Nanobody substitutions against a YopX family protein

The nanobody covered a surface of its target, a YopX family protein from Lactobacillales, made up of the N-terminal segment, several short strands and their adjoining loops. Exposed hydrophobic side chains lay there among lysines and backbone groups available for hydrogen bonding. All structures and changes in binding described here were computed predictions, not laboratory observations.

Target sequence: MATMIKFRAWNGYRKIMADYVSAIQNGDTQGTPSSVNVIVDGKNETWDIKNDDVELLKFTGLKDMNGKDIYEGDILENRKYRSTVKFANGKFLADVVGTISRFDLIGETHGSKVIGNVHQNPEISEE

Starting nanobody, 120 residues: QVQLQESGGGLVQAGGSLRLSCAASGSLFGLVQLGWYRQAPGKEREQVAGIASLGGTVYADSVKGRFTISRDNDTVYLQMNSLKPEDTAVYYCAALFLRGGSSSNFKTYWGQGTQVTVSS

Predicted complex (target, then binder):
């Protein structure tokens, strides 16, 4: 699937992260997605995008220093600071927590590890 | 700036088979699912099948076991077997994109459609 992106799903109602999204369904004639089929702890579930407050989080194509996949919304930590992974202007960025500093994610992966994400660990991303 | 080029429609007898193809090209960043919708006369357009980035599929209940969606790079196929008159519709290729930041912000692009007619 060289062109298509993979992603995870956050259920904002239940406060859980799916491992990944397996398929997307729509419930209207305009092709707007209404639900997603997800894998959670190896099991299939279907989440209503609106009622379950679903947010999709893109895979960045990059790995942290330990070889762990980095996703949108992840929190990275190196020897000096923590940052959050965001997508803007066609690329993934690392926003340094507690500052206005923003770096290209590519330059941050070598010395950083994923320590959580903004949904499951909001206390470490917003100070 | 996404182009979807469909082919494979036509007239077929009930019980027959057709294979639809759709090639996606252009600006494909953010593409999350390719698939097929259909619209029969007097009915609303409905999702028939979709295939996502990890190979996961979705099918309408009315076509499960008869239709198979598959993908080769940016080309998606719909193999339609055991066709019924109820499958008669214009079939649309659809490309689903996830646009922008951390919020779900979907955009669907449509092909021009290809007519499938199943005679009894």
């Amino acid at each position: 699937m060289a062109t298509m992106i993979k992603f995870r799903a956050w259920n904002g109602y239940r406060k859980i992260m799916a491992d990944y999204v397996s398929a997307i369904q729509n419930g209207d004639t305009q092709g707007t997605p209404s639900s997603v089929n997800v894998i959670v702890d190896g099991k299939n579930e279907t989440w209503d995008i609106k009622n379950d407050d679903v947010e999709l989080l893109k895979f960045t194509g990059l790995k942290d220093m330990n070889g762990k996949d980095i996703y949108e919304g992840d929190i990275l930590e190196n020897r000096k600071y923590r940052s959050t992974v965001k997508f803007a202007n066609g690329k993934f960025l690392a926003d340094v927590v507690g500052t206005i500093s923003r770096f290209d994610l590519i330059g941050e992966t070598h010395g950083s590890k994923v320590i959580g994400n903004v949904h499951q660990n909001p206390e470490i991303s917003e100070e | 700036q996404v182009q979807l080029q469909e082919s494979g429609g036509g007239l077929v007898q009930a019980g027959g088979s057709l294979r639809l193809s759709c090639a996606a090209s252009g600006s494909l960043f953010g593409l999350v699912q390719l698939g097929w919708y259909r619209q029969a006369p007097g009915k609303e357009r409905e999702q028939v099948a979709g295939i996502a980035s990890l190979g996961g599929t979705v099918y309408a209940d009315s076509v499960k076991g008869r239709f198979t969606i598959s993908r080769d790079n940016d080309t998606v196929y719909l193999q339609m077997n055991s066709l019924k008159p109820e499958d008669t519709a214009v079939y649309y290729c659809a490309a689903l994109f996830l646009r922008g930041g951390s919020s779900s912000n979907f955009k669907t692009y449509w092909g021009q459609g290809t007519q499938v007619t199943v005679s009894s």

Residues are numbered sequentially along each chain, without an antibody numbering scheme. Every substitution was in the binder, and each mutant was built on and compared with the running best, initially the starting design.

The first mutant was L28P+L31Y+L96R. In CDR1, L28 had rested on target T3, while L31 had packed on target M4 and shared a backbone hydrogen bond with I5. In CDR3, L96 had covered target I24 and P33. The mutant was predicted to bind worse and was dropped. It had no reliable pose, and although a charge on a hydrophobic patch was a plausible cost, no single substitution could be blamed.

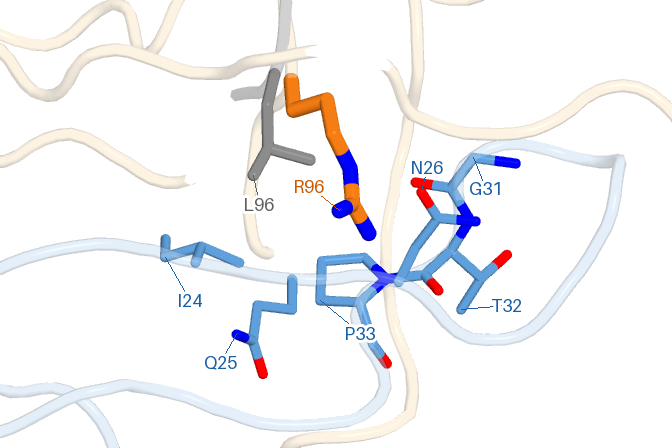
L96R overlaid on the earlier pose near target I24, N26 and P33, with the old side chain gray, the new one orange and target residues blue. The close-ups each come from a single predicted structure, whose polar contacts are dashed; the text counts only contacts that most of the models share.

L28I exchanged the leucine on target T3 for its beta-branched isomer. It scored below the starting design. The complex could not be modelled with confidence, so the contacts offered no explanation for the cost of such a conservative change.

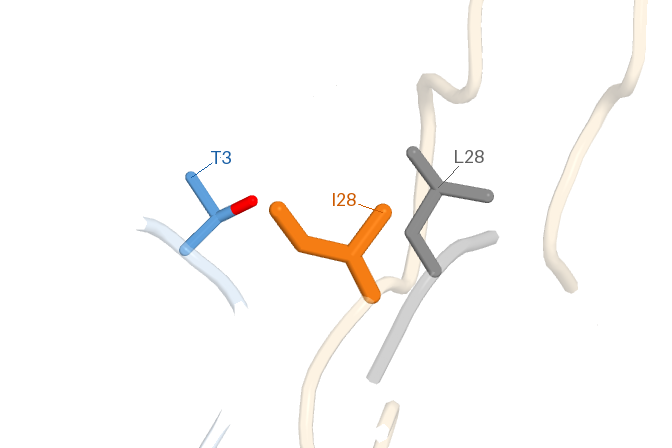
L28I beside target T3.

S102Y put a large aromatic ring in CDR3, where serine had only grazed target E55. The substitution was predicted to be deleterious. The ring's placement was uncertain, but the loop may have lacked room for it at this edge of the interface.

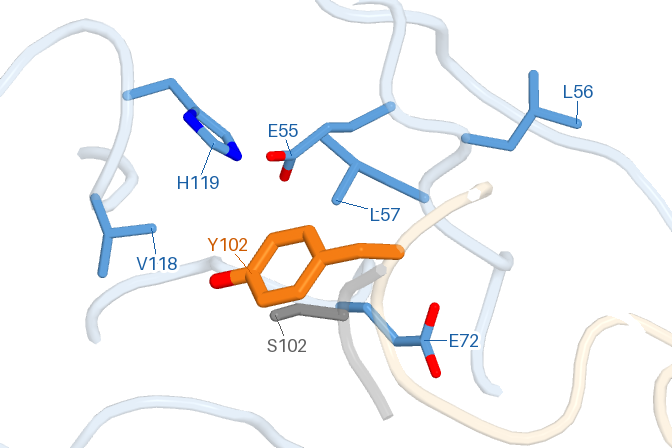
S102Y with target E55, L56, E72 and H119.

L31S shortened the side chain that lay against target M4, at the residue whose backbone paired with target I5. This was expected to reduce affinity. No dependable pose emerged. Serine offers little nonpolar surface to a methionine, and the lost packing may also have left the backbone pairing less supported.

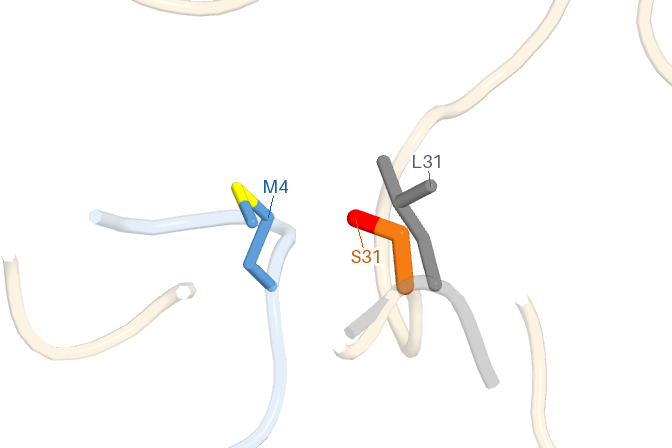
L31S overlaid on the earlier pose beside target M4.

S53R+L96Y+L98M altered two loops. S53 in CDR2 had touched target M4 and I5 and hydrogen-bonded to the I5 backbone. In CDR3, L96 had sat on target I24 and P33, and L98 on target L56 and K58. The combination scored below the starting design, with its binding geometry unresolved. Arginine and tyrosine might have crowded sites suited to smaller residues, though the effects were not separated.

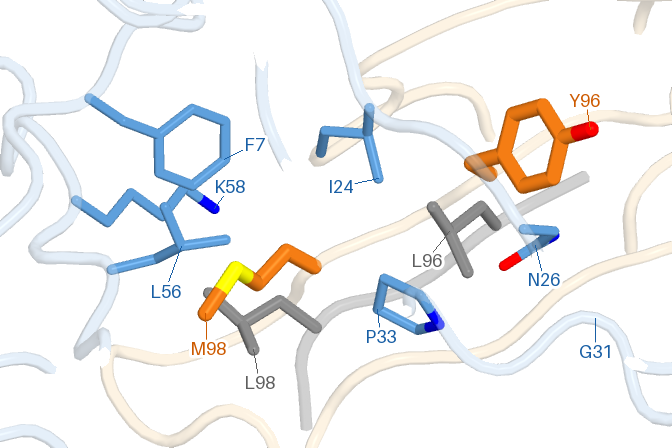
L96Y and L98M among target F7, I24, P33, L56 and K58.

G101K added a long, positive side chain to a CDR3 glycine that had lightly brushed target K58, E72 and F87. Worse binding was predicted, and the lysine could not be placed reliably. Repulsion from target K58 was one possible cause, despite the acidic E72 nearby.

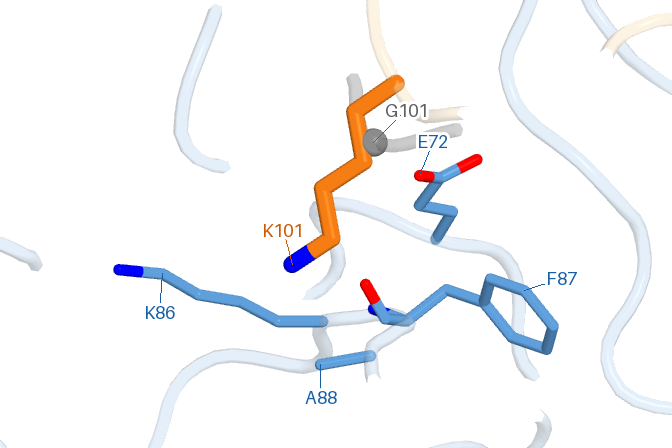
G101K overlaid on the earlier pose near target E72, K86, F87 and A88.

G30N replaced a CDR1 glycine that had made only marginal contact with target I5. The substitution was expected to enhance affinity, and this mutant became the running best. The asparagine packed against target K58, suggesting that a modest polar side chain could use space that glycine had left empty.

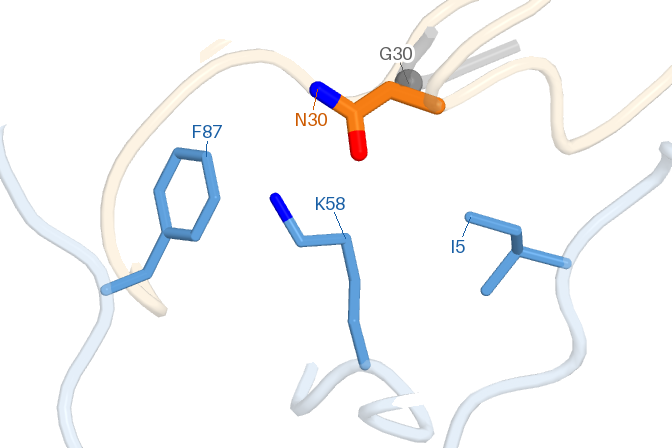
G30N with target I5, K58 and F87.

With G30N carried forward, G100T changed a CDR3 glycine lying just within reach of target K58 and F87. It was predicted to be damaging. There was no trustworthy pose to inspect, but threonine allows fewer backbone conformations than glycine and may have distorted the loop.

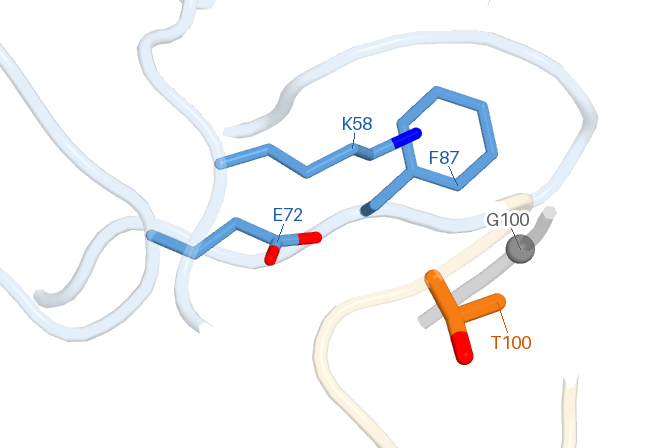
G100T near target K58, E72 and F87.

L98D introduced a carboxylate where leucine had packed on target L56 and K58 and had hydrogen-bonded to K58 through its backbone. The mutant scored far below the running best and gave no convincing complex. A neighbouring lysine might seem to invite an acid, but losing hydrophobic contact and stripping water from aspartate probably outweighed any attraction.

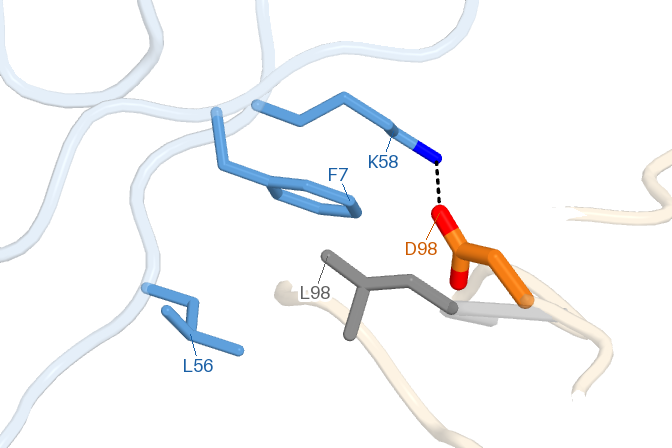
L98D with target F7, L56 and K58.

L28M placed a flexible, unbranched side chain at a position that by then only skimmed target T3. It was predicted to bind much worse. The pose was uncertain, and the leucine's faint contact did not account for so large a loss.

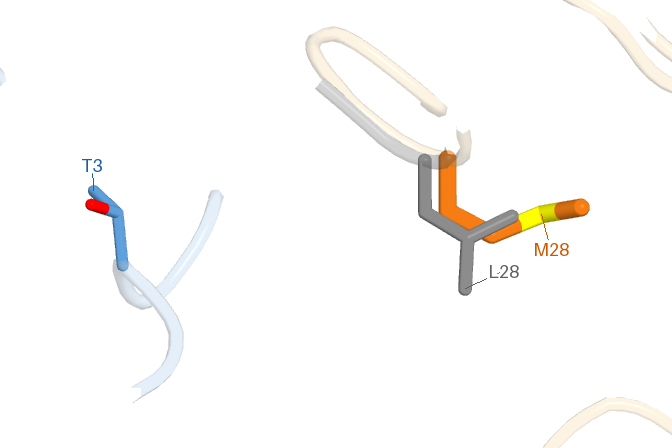
L28M beside target T3.

L31T+L96F+F106Y changed three hydrophobic contacts: binder L31 on target M4, with its backbone bond to I5; binder L96 on target I24 and P33; and binder F106 on target P33, I49 and L56. Together the substitutions were predicted to be strongly deleterious. Their new contacts could not be established. Weaker packing at position 31 would agree with L31S, but the ring at 96 or the hydroxyl at 106 could also have contributed.

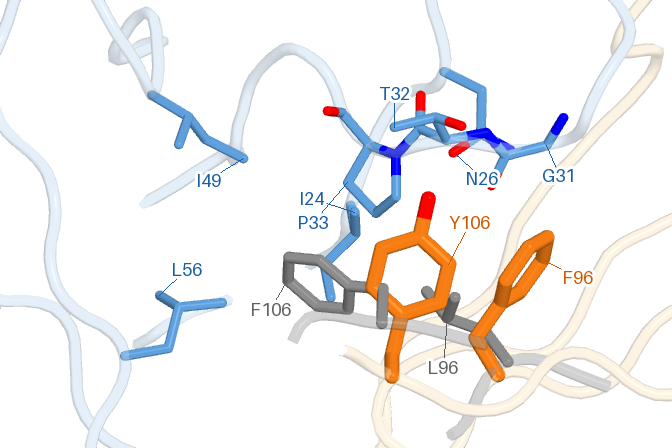
F106Y and L96F overlaid on the earlier pose near target I24, P33, I49 and L56.

F29S+A52G+G101E made one substitution in each CDR. F29 had leaned on target F87, A52 had scarcely met target M4, S22 and A23, and G101 had lain loosely by target K58, E72 and F87. The set was predicted to be advantageous, and all three joined G30N in the running best. S29 had no persistent target contact and G52 only grazed M4, whereas E101 packed on target A88 and hydrogen-bonded to the N89 backbone. Elsewhere, binder R71 and D74 gained hydrogen bonds to the backbone of target A2, D74 met target M1, and binder N30 left target K58. The new contacts at both ends of the site may have more than repaid the lost aromatic packing, but the credit belonged to the set as a whole.

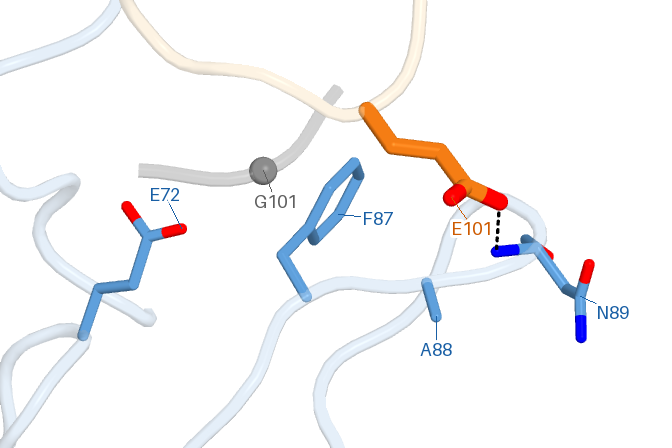
G101E with target E72, F87, A88 and N89.

L98F enlarged the CDR3 leucine, which now lay against target I5 and K58. Reduced affinity was expected for this mutant. The phenylalanine kept K58 but touched target F87 in place of I5, and binder L54, E101 and S103 lost their packing on target K6, A88 and L56, respectively. The ring seemed to shift the wider interface. Taken with L98D, this suggested that both the size and the nonpolar character of leucine mattered.

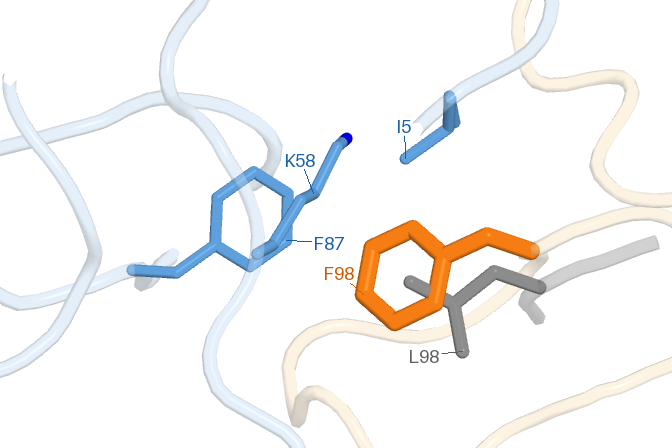
L98F among target I5, K58 and F87.

In G56R+E101T+F106Y, the CDR2 glycine had been in slight contact with target S22 and A23, E101 had engaged target A88 and the N89 backbone, and F106 had packed on target F7, P33 and L56. The mutant was predicted to bind far worse, and no pose was well supported. Threonine may have been too short to replace the glutamate. F106Y had now appeared in two unfavorable combinations, but its own effect remained unknown.

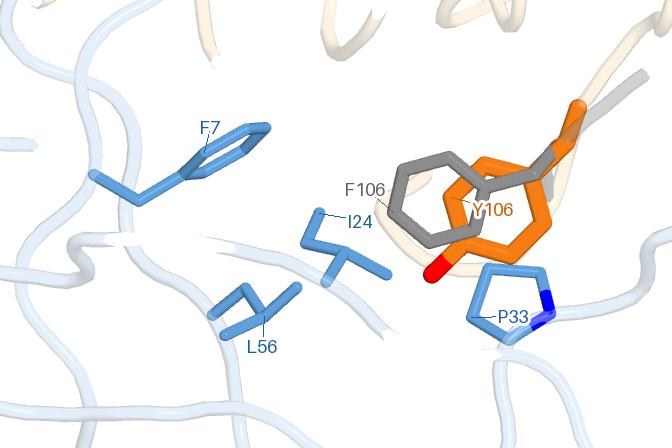
F106Y overlaid on the earlier pose near target F7, I24, P33 and L56.

L31V kept a hydrophobic residue where leucine had packed on target M4 and paired with the I5 backbone, but made it shorter and beta-branched. It was predicted to be highly damaging. Valine lost both interactions and retained only a glancing contact with I5. Binder Q47 and R71 lost hydrogen bonds to the backbones of target I24 and A2, and binder S53 came away from target K6, although binder Y37 gained a bond to the target N26 backbone. Hydrophobicity alone was apparently insufficient, and leucine's reach to M4 probably helped hold the backbones together.

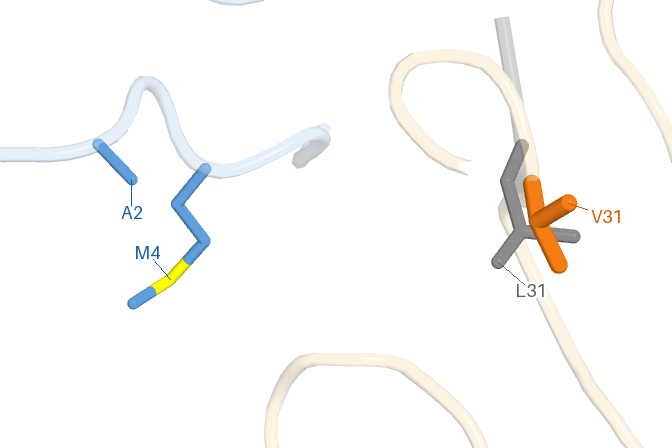
L31V beside target A2 and M4.

L54R put a positive charge on the CDR2 residue that had rested on target K6 and Y20. The change was predicted to be neutral, and the running best kept its leucine. Arginine preserved both contacts while bringing its charge close to K6. Packing by its long side chain may have offset the repulsion.

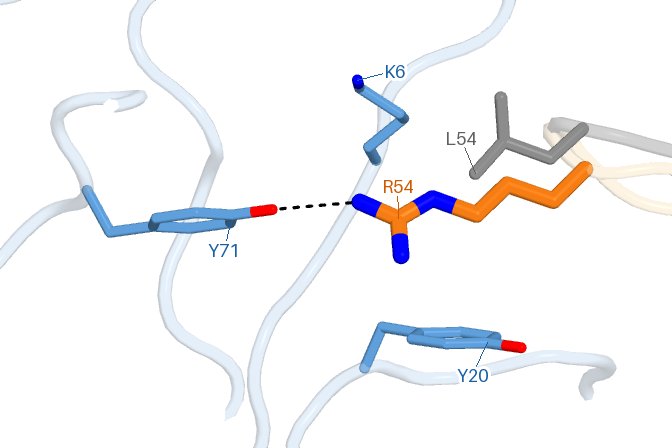
L54R with target K6, Y20 and Y71.

L54E placed a negative charge at the same position, again replacing the leucine on target K6 and Y20. This mutant scored above the running best and took its place. Glutamate packed on K6 but no longer on Y20, and binder S103 lost a hydrogen bond to the backbone of target L56. Since the gain came despite these losses, attraction to the lysine was a likely reason, although no salt bridge was identified.

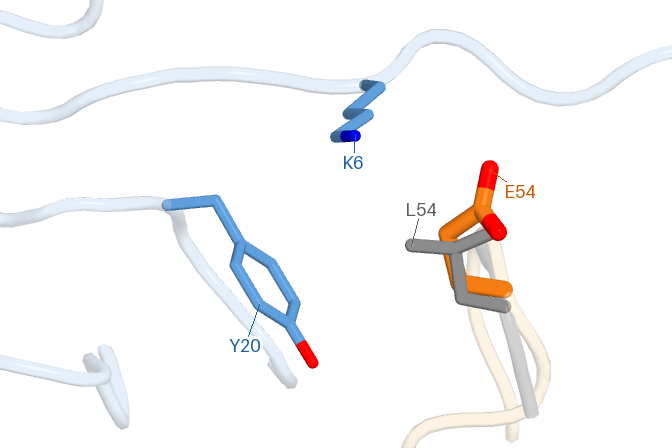
L54E with target K6 and Y20.

L28F introduced an aromatic ring where leucine, in this background, packed on target A2. It was predicted to be tolerated without gain and was not kept. Phenylalanine also sat on A2, while binder D74 lost contact with target M1 and binder F106 with target F7. The contacts did not explain why a ring was accepted when isoleucine and methionine had not been, though those were tested in earlier backgrounds.

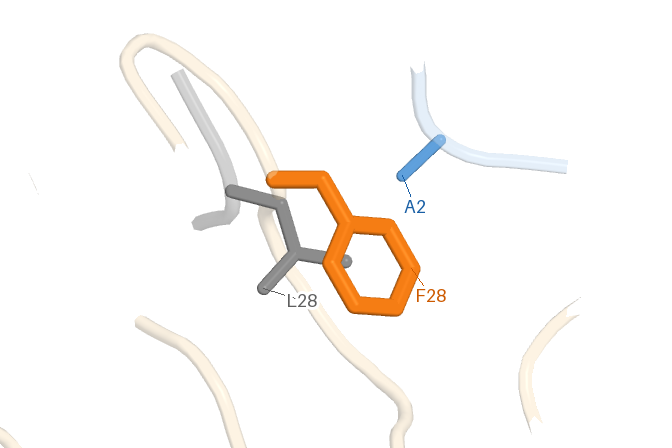
L28F beside target A2.

The best design overall was F29S+G30N+A52G+L54E+G101E. It was predicted to bind far better than the starting nanobody, and its interface was modelled with confidence.

Final sequence: QVQLQESGGGLVQAGGSLRLSCAASGSLSNLVQLGWYRQAPGKEREQVAGIGSEGGTVYADSVKGRFTISRDNDTVYLQMNSLKPEDTAVYYCAALFLRGESSSNFKTYWGQGTQVTVSS

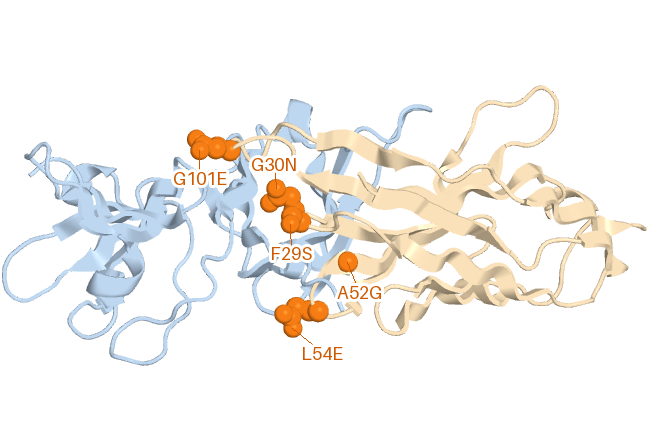
The whole final complex, with the target pale blue, the binder pale orange and the side chains that differ from the start as orange spheres.

Against this target, the predictions favored a closely fitted hydrophobic centre. The clearest preferences were for leucine at binder position 31, on target M4 and paired with the I5 backbone, and leucine at 98, against target I5, F7 and K58. Binder L96 and F106 covered the patch formed by target F7, I24, P33 and L56, though they were changed only in combinations. Binder Q33, Y37, Q47 and T108 supplied hydrogen bonds along target I24, N26 and G31, and binder R71 and D74 held the target's N-terminus, but none of these was varied.

Around that centre, the predictions favored polar and acidic side chains: asparagine at 30, which ended up on target I5, glutamate at 54 beside target K6, and, in company with S29 and G52, glutamate at 101 reaching the backbone of target N89 and G90. They argued against shortening binder L31, placing an acid or a ring at 98, putting isoleucine or methionine at 28, and adding threonine at 100, lysine at 101 or tyrosine at 102 in CDR3.